# A minibinder against zebrafish eIF3 subunit K

We begin with a 79-residue minibinder that lays its first helix and second strand against eukaryotic translation initiation factor 3 subunit K from Danio rerio. The structures and binding effects we discuss are all computed, and experiments might tell another story.

Target: MATTFEQMRANVGKLLRGIDRYNPENLATLERYVDTQARENAYDLEANLAVLKLYQFNLAYFQTTVTAQILLKALTNLPHTDFTLCKCMIDQTHQEERPIRQILYLGNLLETCHFQSFWASLEENRDLIDGITGFEESVRKFICHVVGITYQNIEYRLLAEMLGDPLDTQVKVWMNKYGWTENEDGQIFIHNQEESVKPKNIVEKIDFESVSSIMATSQ

Starting binder: SEKLEKLLDQIFLVFMRVFRNPKKGNYELRVIVEDGKGREFVFTNTAEKEKVLEAFKKIEQLFEELGVKKGRIEVIKLN

Predicted structure:
């Protein structure tokens, strides 16, 4: 049986292929589609950007709840730069208001890999992710991606802290998904090395300069 | 049409670039684009005078360059 997201996707796709994507009469339909994505753990960046574009063109139509959903869904697709792109499309005055200001702070912590601070801040603001199905799992997947390209070995306790796993219910599950193995010293061996070795300076400089430039102008 | 869609895409880029980091202002830019069959697409933003005039000039040039004849640009002083 098709999900609500799958039932809506074809019609929304038609709206997005022409000038009707600029027509504010379609905004209610697109906003319902954003809410459906959040509830069903689905994601359609093109549709979400169309909503932000319509708000940018007609600031009186801005909806805080919808914008928060768009931002949080963009964070579920890290390491792609979707979050930064969405942030650039939000009027600066709305970026200074809660809950958007708080979500932007959380996103900055994730993008700068301050994972322990991210979990601490999230615990103070857990209501922000209400209605965003699968958000924490998506974040842990991103963290494991970063670990997989950064470390050859990582201490079990450090990995648990990065995954925000104080009850020790997640680490073994994620290790098994990636084939990481624990040795006798409490070190976890990262088996997949192909992601961790590159000429870093040129690639990282280009990537960081792009992200930093967008972040600096979006402040 | 293809020209109209390109114009709308370019107007959006002007809005993003010019109205980045907006200071609260009392001038409104209003851009009206007609699709030739009676629909109007209306795009507005408010900012300081200098930003609104900058966007006005850039969008006026876009209308000329793309040959779109149905539409107008209005600048309104608020308060």
């Amino acid at each position: 049986m098709a999900t609500t997201f799958e039932q809506m996707r074809a019609n929304v796709g038609k709206l997005l292929r022409g000038i009707d994507r600029y027509n504010p009469e379609n905004l209610a339909t697109l906003e319902r589609y954003v809410d459906t994505q959040a509830r069903e753990n689905a994601y359609d960046l093109e549709a979400n950007l169309a909503v932000l574009k319509l708000y940018q063109f007609n600031l009186a139509y801005f909806q805080t709840t919808v914008t928060a959903q768009i931002l949080l869904k963009a964070l579920t697709n890290l390491p792609h730069t979707d979050f930064t792109l969405c942030k650039c499309m939000i009027d600066q005055t709305h970026q200074e208001e809660r809950p958007i200001r708080q979500i932007l702070y959380l996103g900055n912590l994730l993008e700068t890999c301050h994972f322990q601070s991210f979990w601490a801040s999230l615990e103070e603001n857990r209501d922000l992710i209400d209605g965003i199905t699968g958000f924490e799992e998506s974040v842990r997947k991103f963290i494991c991606h970063v670990v997989g390209i950064t470390y050859q070995n990582i201490e079990y306790r450090l990995l648990a802290e990065m995954l925000g796993d104080p009850l020790d219910t997640q680490v073994k599950v994620w290790m098994n998904k990636y084939g990481w193995t624990e040795n006798e010293d409490g070190q976890i061996f990262i088996h997949n090395q192909e992601e961790s070795v590159k000429p870093k300076n040129i690639v990282e400089k280009i990537d960081f300069e792009s992200v930093s430039s967008i972040m600096a102008t979006s402040q | 049409s293809e020209k109209l869609e390109k114009l709308l895409d370019q107007i959006f880029l002007v809005f993003m670039r010019v109205f980045r980091n907006p200071k609260k202002g009392n001038y409104e830019l209003r851009v009206i684009v007609e699709d030739g069959k009676g629909r109007e697409f209306v795009f507005t933003n408010t900012a300081e005078k200098e930003k609104v005039l900058e966007a006005f000039k850039k969008i006026e040039q876009l209308f000329e360059e793309l040959g779109v004849k149905k539409g107008r640009i209005e600048v309104i002083k608020l308060n």

Along the binder's helix, Leu4 and Leu8 rest on target Ile19, while Ile11, Phe12 and Phe15 gather around target Phe57. On its strand, Phe41 lies against target Tyr22, Phe43 joins the Phe57 cluster, and Thr44 makes a main-chain hydrogen bond with Phe57. We compare each mutant with the best design so far, which we call the template.

## The first helix and its neighbours

Our first mutant, L8F/F56K, is predicted to be very helpful. Binder Phe8 meets the same target residues as the leucine, Ile19 and Tyr22, and its larger ring may cover them more fully. Binder position 56, on the second helix, has no lasting target contact before or after. We cannot divide the credit, and both changes enter the template.

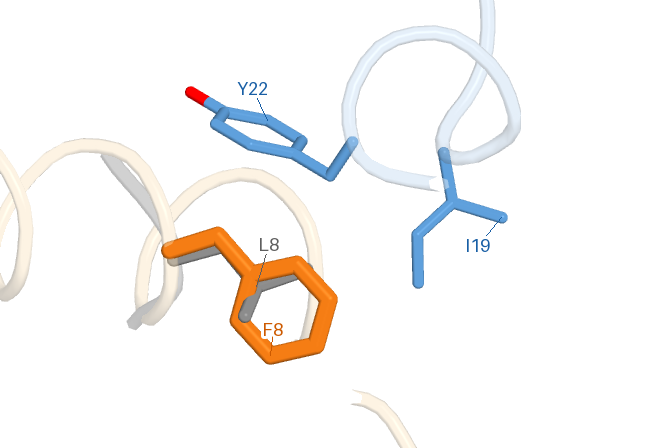
L8F beside target Ile19 and Tyr22, with the old side chain gray, the new one orange and target residues blue. Each close-up shows one of several predicted models, with close polar atoms joined by dashes; the text goes by what most predictions agree on, which may be fewer bonds.

With F8M/F43M, the predicted effect is severely harmful. In the template, Phe8 covers target Ile19 and Tyr22, and Phe43 leans on target Phe57. Flexible methionines may be poor substitutes for those flat rings, but the mutant cannot be placed reliably, so its new contacts are unknown.

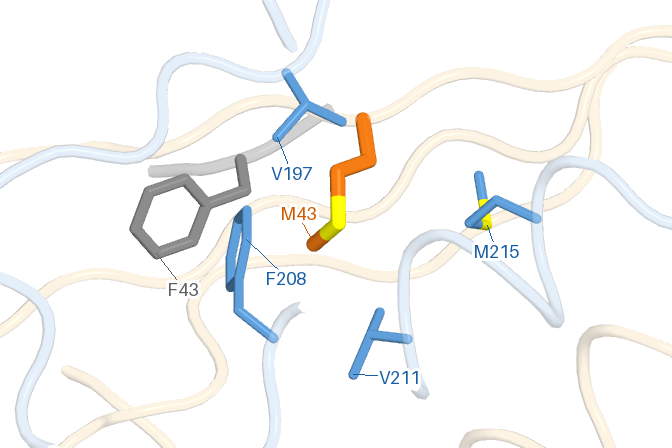
F43M, with the old binder overlaid on the new pose, near target Val197, Phe208, Val211 and Met215.

F8W/D9Q is also predicted to be very harmful. It enlarges the binder's ring at position 8 and removes Asp9, which forms a salt bridge with target Arg21 and hydrogen bonds with target Tyr22. Excess bulk or lost charge could be responsible, though again we have no trustworthy pose to inspect.

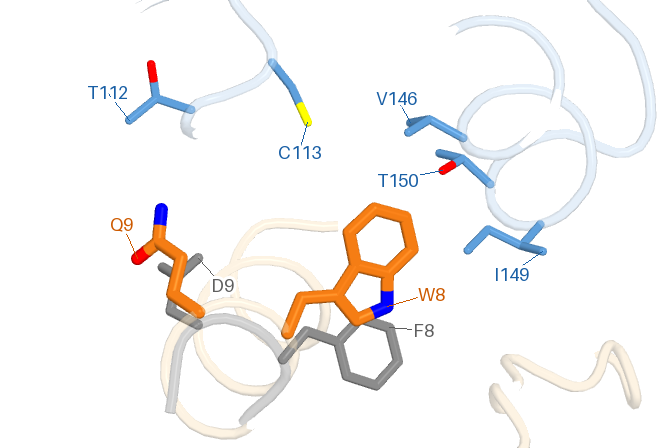
F8W/D9Q, with the old binder overlaid on the new pose, near target Thr112, Cys113, Val146, Ile149 and Thr150.

Next comes E5D/F12T, predicted to be strongly harmful. Binder Asp5 keeps the salt bridge to target Arg21 but no longer rests on Gly18 and Ile19. Binder Phe12 spans target Lys53, Gln56, Phe57 and Met89; the smaller threonine retains only Lys53 and Phe57, adding a hydrogen bond to Tyr22. The binder shifts, and despite some new contacts, its Ile11 and Thr44 lose hold of target Phe57. Perhaps the large ring helps seat the whole interface.

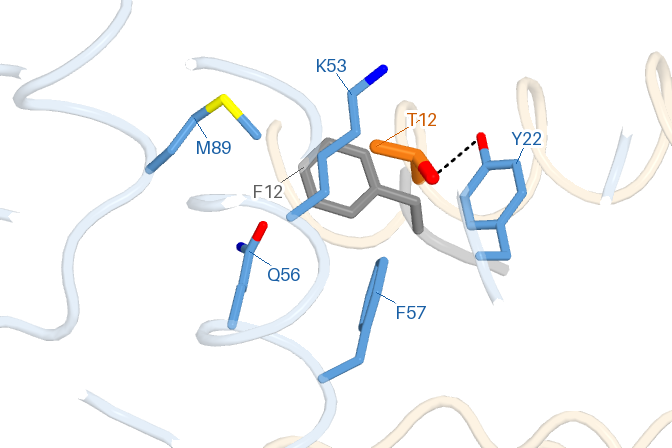
F12T among target Tyr22, Lys53, Gln56, Phe57 and Met89.

## The rim and beyond

E5I/P22R is predicted to be helpful. Binder Ile5 gives up the salt bridge to target Arg21 but stays on Gly18 and Ile19, a plausible home for a nonpolar side chain. In a binder loop, Arg22 pairs with target Asp91, where proline had no persistent partner. Binder Asp9 also switches its salt bridge from target Arg21 to Lys53. Either change could supply the gain, and we carry both forward.

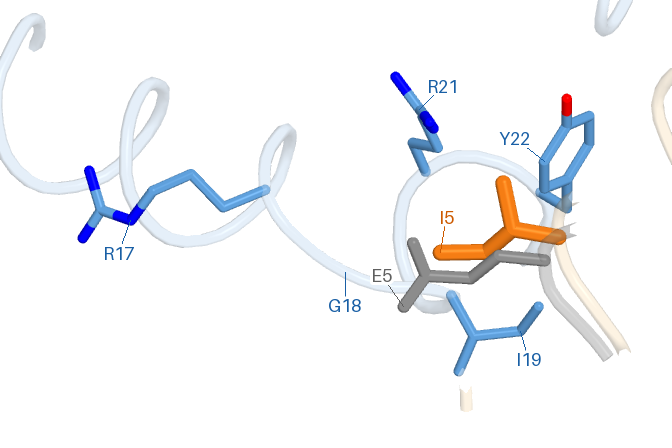
E5I beside target Arg17, Gly18, Ile19, Arg21 and Tyr22.

For Q61K/I73V, the prediction is harmless, with no real gain. These positions, on the binder's second helix and third strand, make no sustained target contact in either form. New contacts appear between the first helix and target Ser212 and Ala216, to no evident benefit, and the template stays.

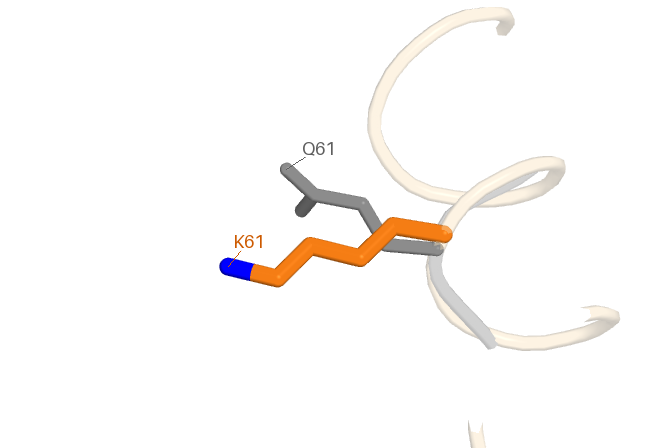
Q61K, with the old binder overlaid on the new pose and no target residue close enough to draw.

## Around target Phe57 and Tyr22

I11Y/F12I is predicted to be highly harmful. Both original binder residues press on target Phe57, with Phe12 reaching its neighbours too. Moving the aromatic ring one position along the helix points it in a different direction, which may spoil the fit. No dependable pose emerges to check that idea.

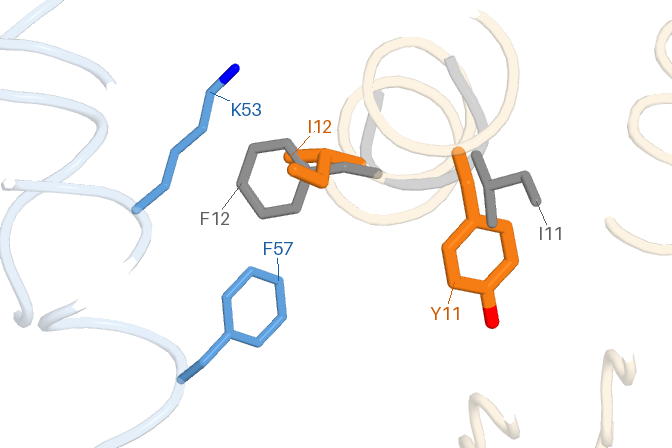
I11Y/F12I, with the old binder overlaid on the new pose, beside target Lys53 and Phe57.

On the second strand, F41Q/V42T comes out as harmful in the prediction. Binder Phe41 lies across target Ile19, Tyr22 and Asn23, whereas glutamine offers a hydrogen bond to the Tyr22 backbone, and the pose moves. Binder position 42 only grazes target Asn58 either way. The polar bond probably fails to repay the lost ring surface.

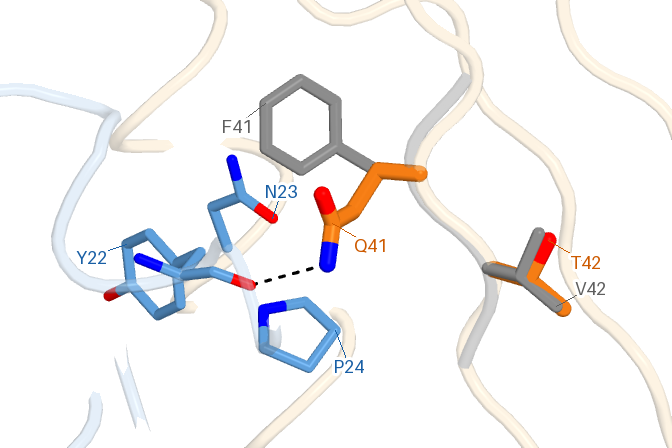
F41Q/V42T, with the old binder overlaid on the new pose, beside target Tyr22, Asn23 and Pro24.

Further along, N45Q/T46V is predicted to be neutral. Binder position 45 skims target Gln56 and Leu59 with either amide, and position 46 has no regular partner. Binder Thr44 gains a hydrogen bond to the target Phe57 backbone without apparent advantage, so we keep the template.

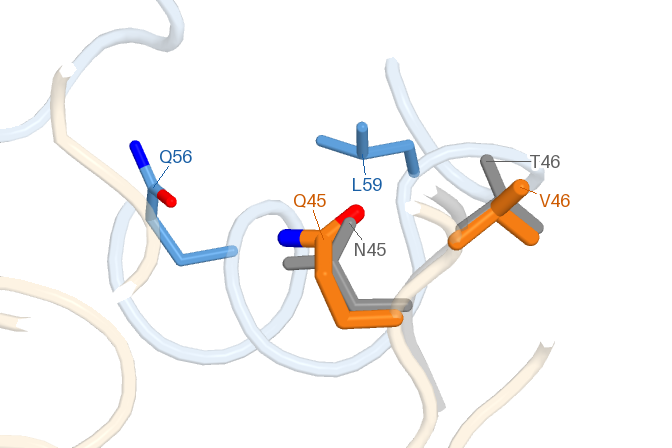
N45Q/T46V near target Gln56 and Leu59.

## Outside the contact surface

G36E/I73V is predicted to be helpful. Neither binder position 36, in a loop, nor position 73 engages the target consistently, before or after, so contacts do not explain this. I73V also appears in an earlier, neutral pair, but neither change is tested alone. Both join the template.

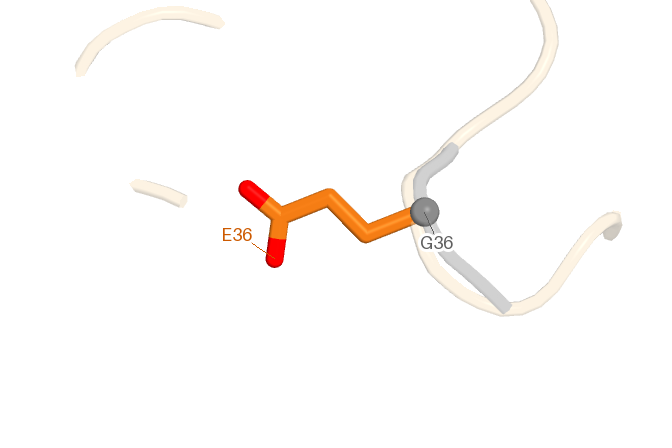
G36E, with the old binder overlaid on the new pose and no target residue within drawing range.

## Back along the helix and strand

F8L/R17K is expected to be harmful. Binder Leu8 still touches target Ile19 and Tyr22, though with less surface to offer than phenylalanine. Further down the helix, Lys17 brushes target Ser218, where arginine had no stable contact, and binder Arg20 gains contacts with the target's tail. The result fits a preference for phenylalanine at position 8, without isolating it.

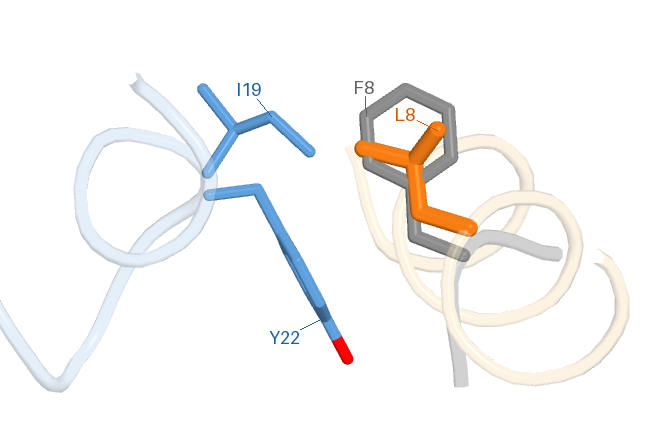
F8L against target Ile19 and Tyr22.

The prediction for R20D/T44S is harmful as well. Binder Ser44 preserves the main-chain bond to target Phe57, which needs no particular side chain. Binder Asp20 loses arginine's faint contact with target Gln92, and the salt bridge from binder Arg22 to target Asp91 disappears as binder Asn21 takes up that partner. An added negative charge may be unwelcome near this acidic residue.

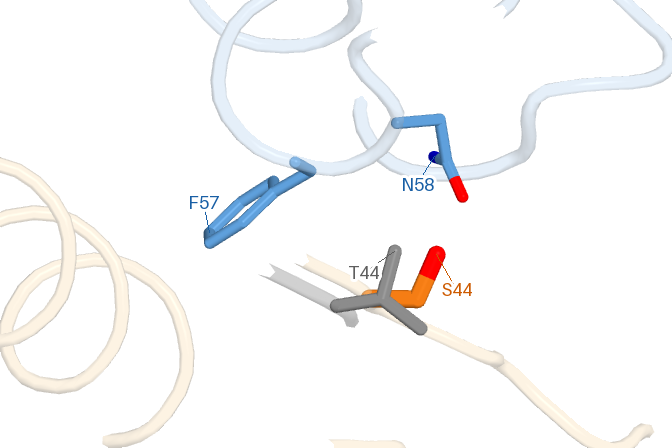
T44S beside target Phe57 and Asn58.

F8M/R20V is likewise predicted to be harmful. Binder Met8 keeps target Ile19 and Tyr22 as partners, and Val20, like arginine, only just reaches target Gln92. The contacts leave the decline unexplained, although losing a rigid ring or a positive charge could matter.

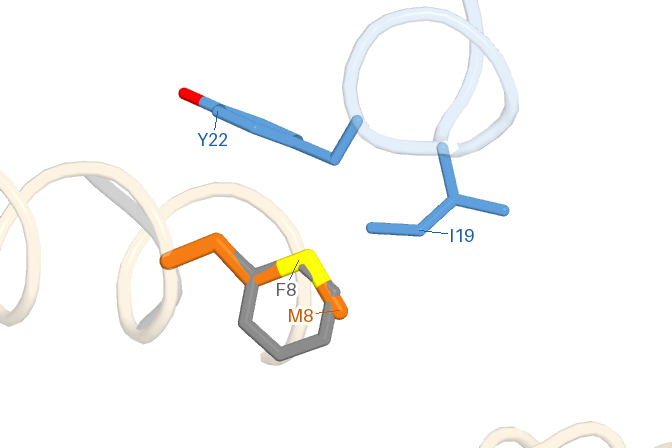
F8M against target Ile19 and Tyr22.

Now take F8L/D9N, predicted to be very harmful. Binder Leu8 remains on target Ile19 and Tyr22. Binder Asn9 keeps the hydrogen bond to Tyr22 and touches target Ile206, but the salt bridge to target Lys53 becomes a hydrogen bond. Binder Ile5 also leaves target Gly18 and Ile19. The drop exceeds that of F8L/R17K, suggesting that the charge at position 9 matters.

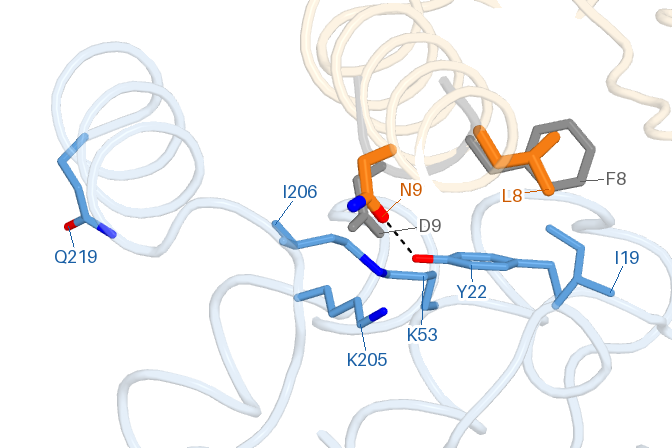
F8L/D9N among target Ile19, Tyr22, Lys53, Lys205, Ile206 and Gln219.

## The whole interface

The best design carries E5I/L8F/P22R/G36E/F56K/I73V. Together these changes are predicted to be very helpful relative to the start, and the interface is modelled with confidence.

Final binder: SEKLIKLFDQIFLVFMRVFRNRKKGNYELRVIVEDEKGREFVFTNTAEKEKVLEAKKKIEQLFEELGVKKGRVEVIKLN

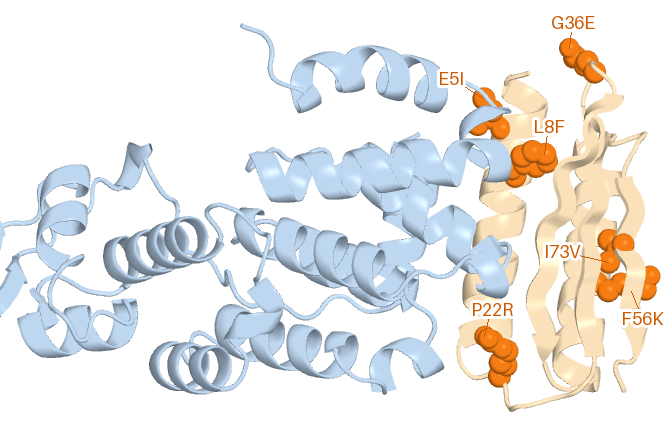
The final complex, with the target pale blue, the binder pale orange and side chains that differ from the start as orange spheres.

So what does this target want? Bearing in mind that our changes come in pairs, the predictions favor nonpolar cover for two patches. Around target Ile19 and Tyr22, that means binder Leu4, Ile5, Phe8 and Phe41. Around target Phe57, it means binder Ile11, Phe12, Phe15 and Phe43, with Met16 on neighbouring target Gln56 and a main-chain bond from binder position 44.

At the edges, the favored design matches charges: binder Asp9 with target Lys53, binder Arg22 with target Asp91, and binder Arg39 with target Asp20. The predictions argue against replacing the binder's phenylalanines at 8, 12, 41 or 43, neutralizing Asp9, or giving up Arg20, since every mutant that does so fares worse than its template.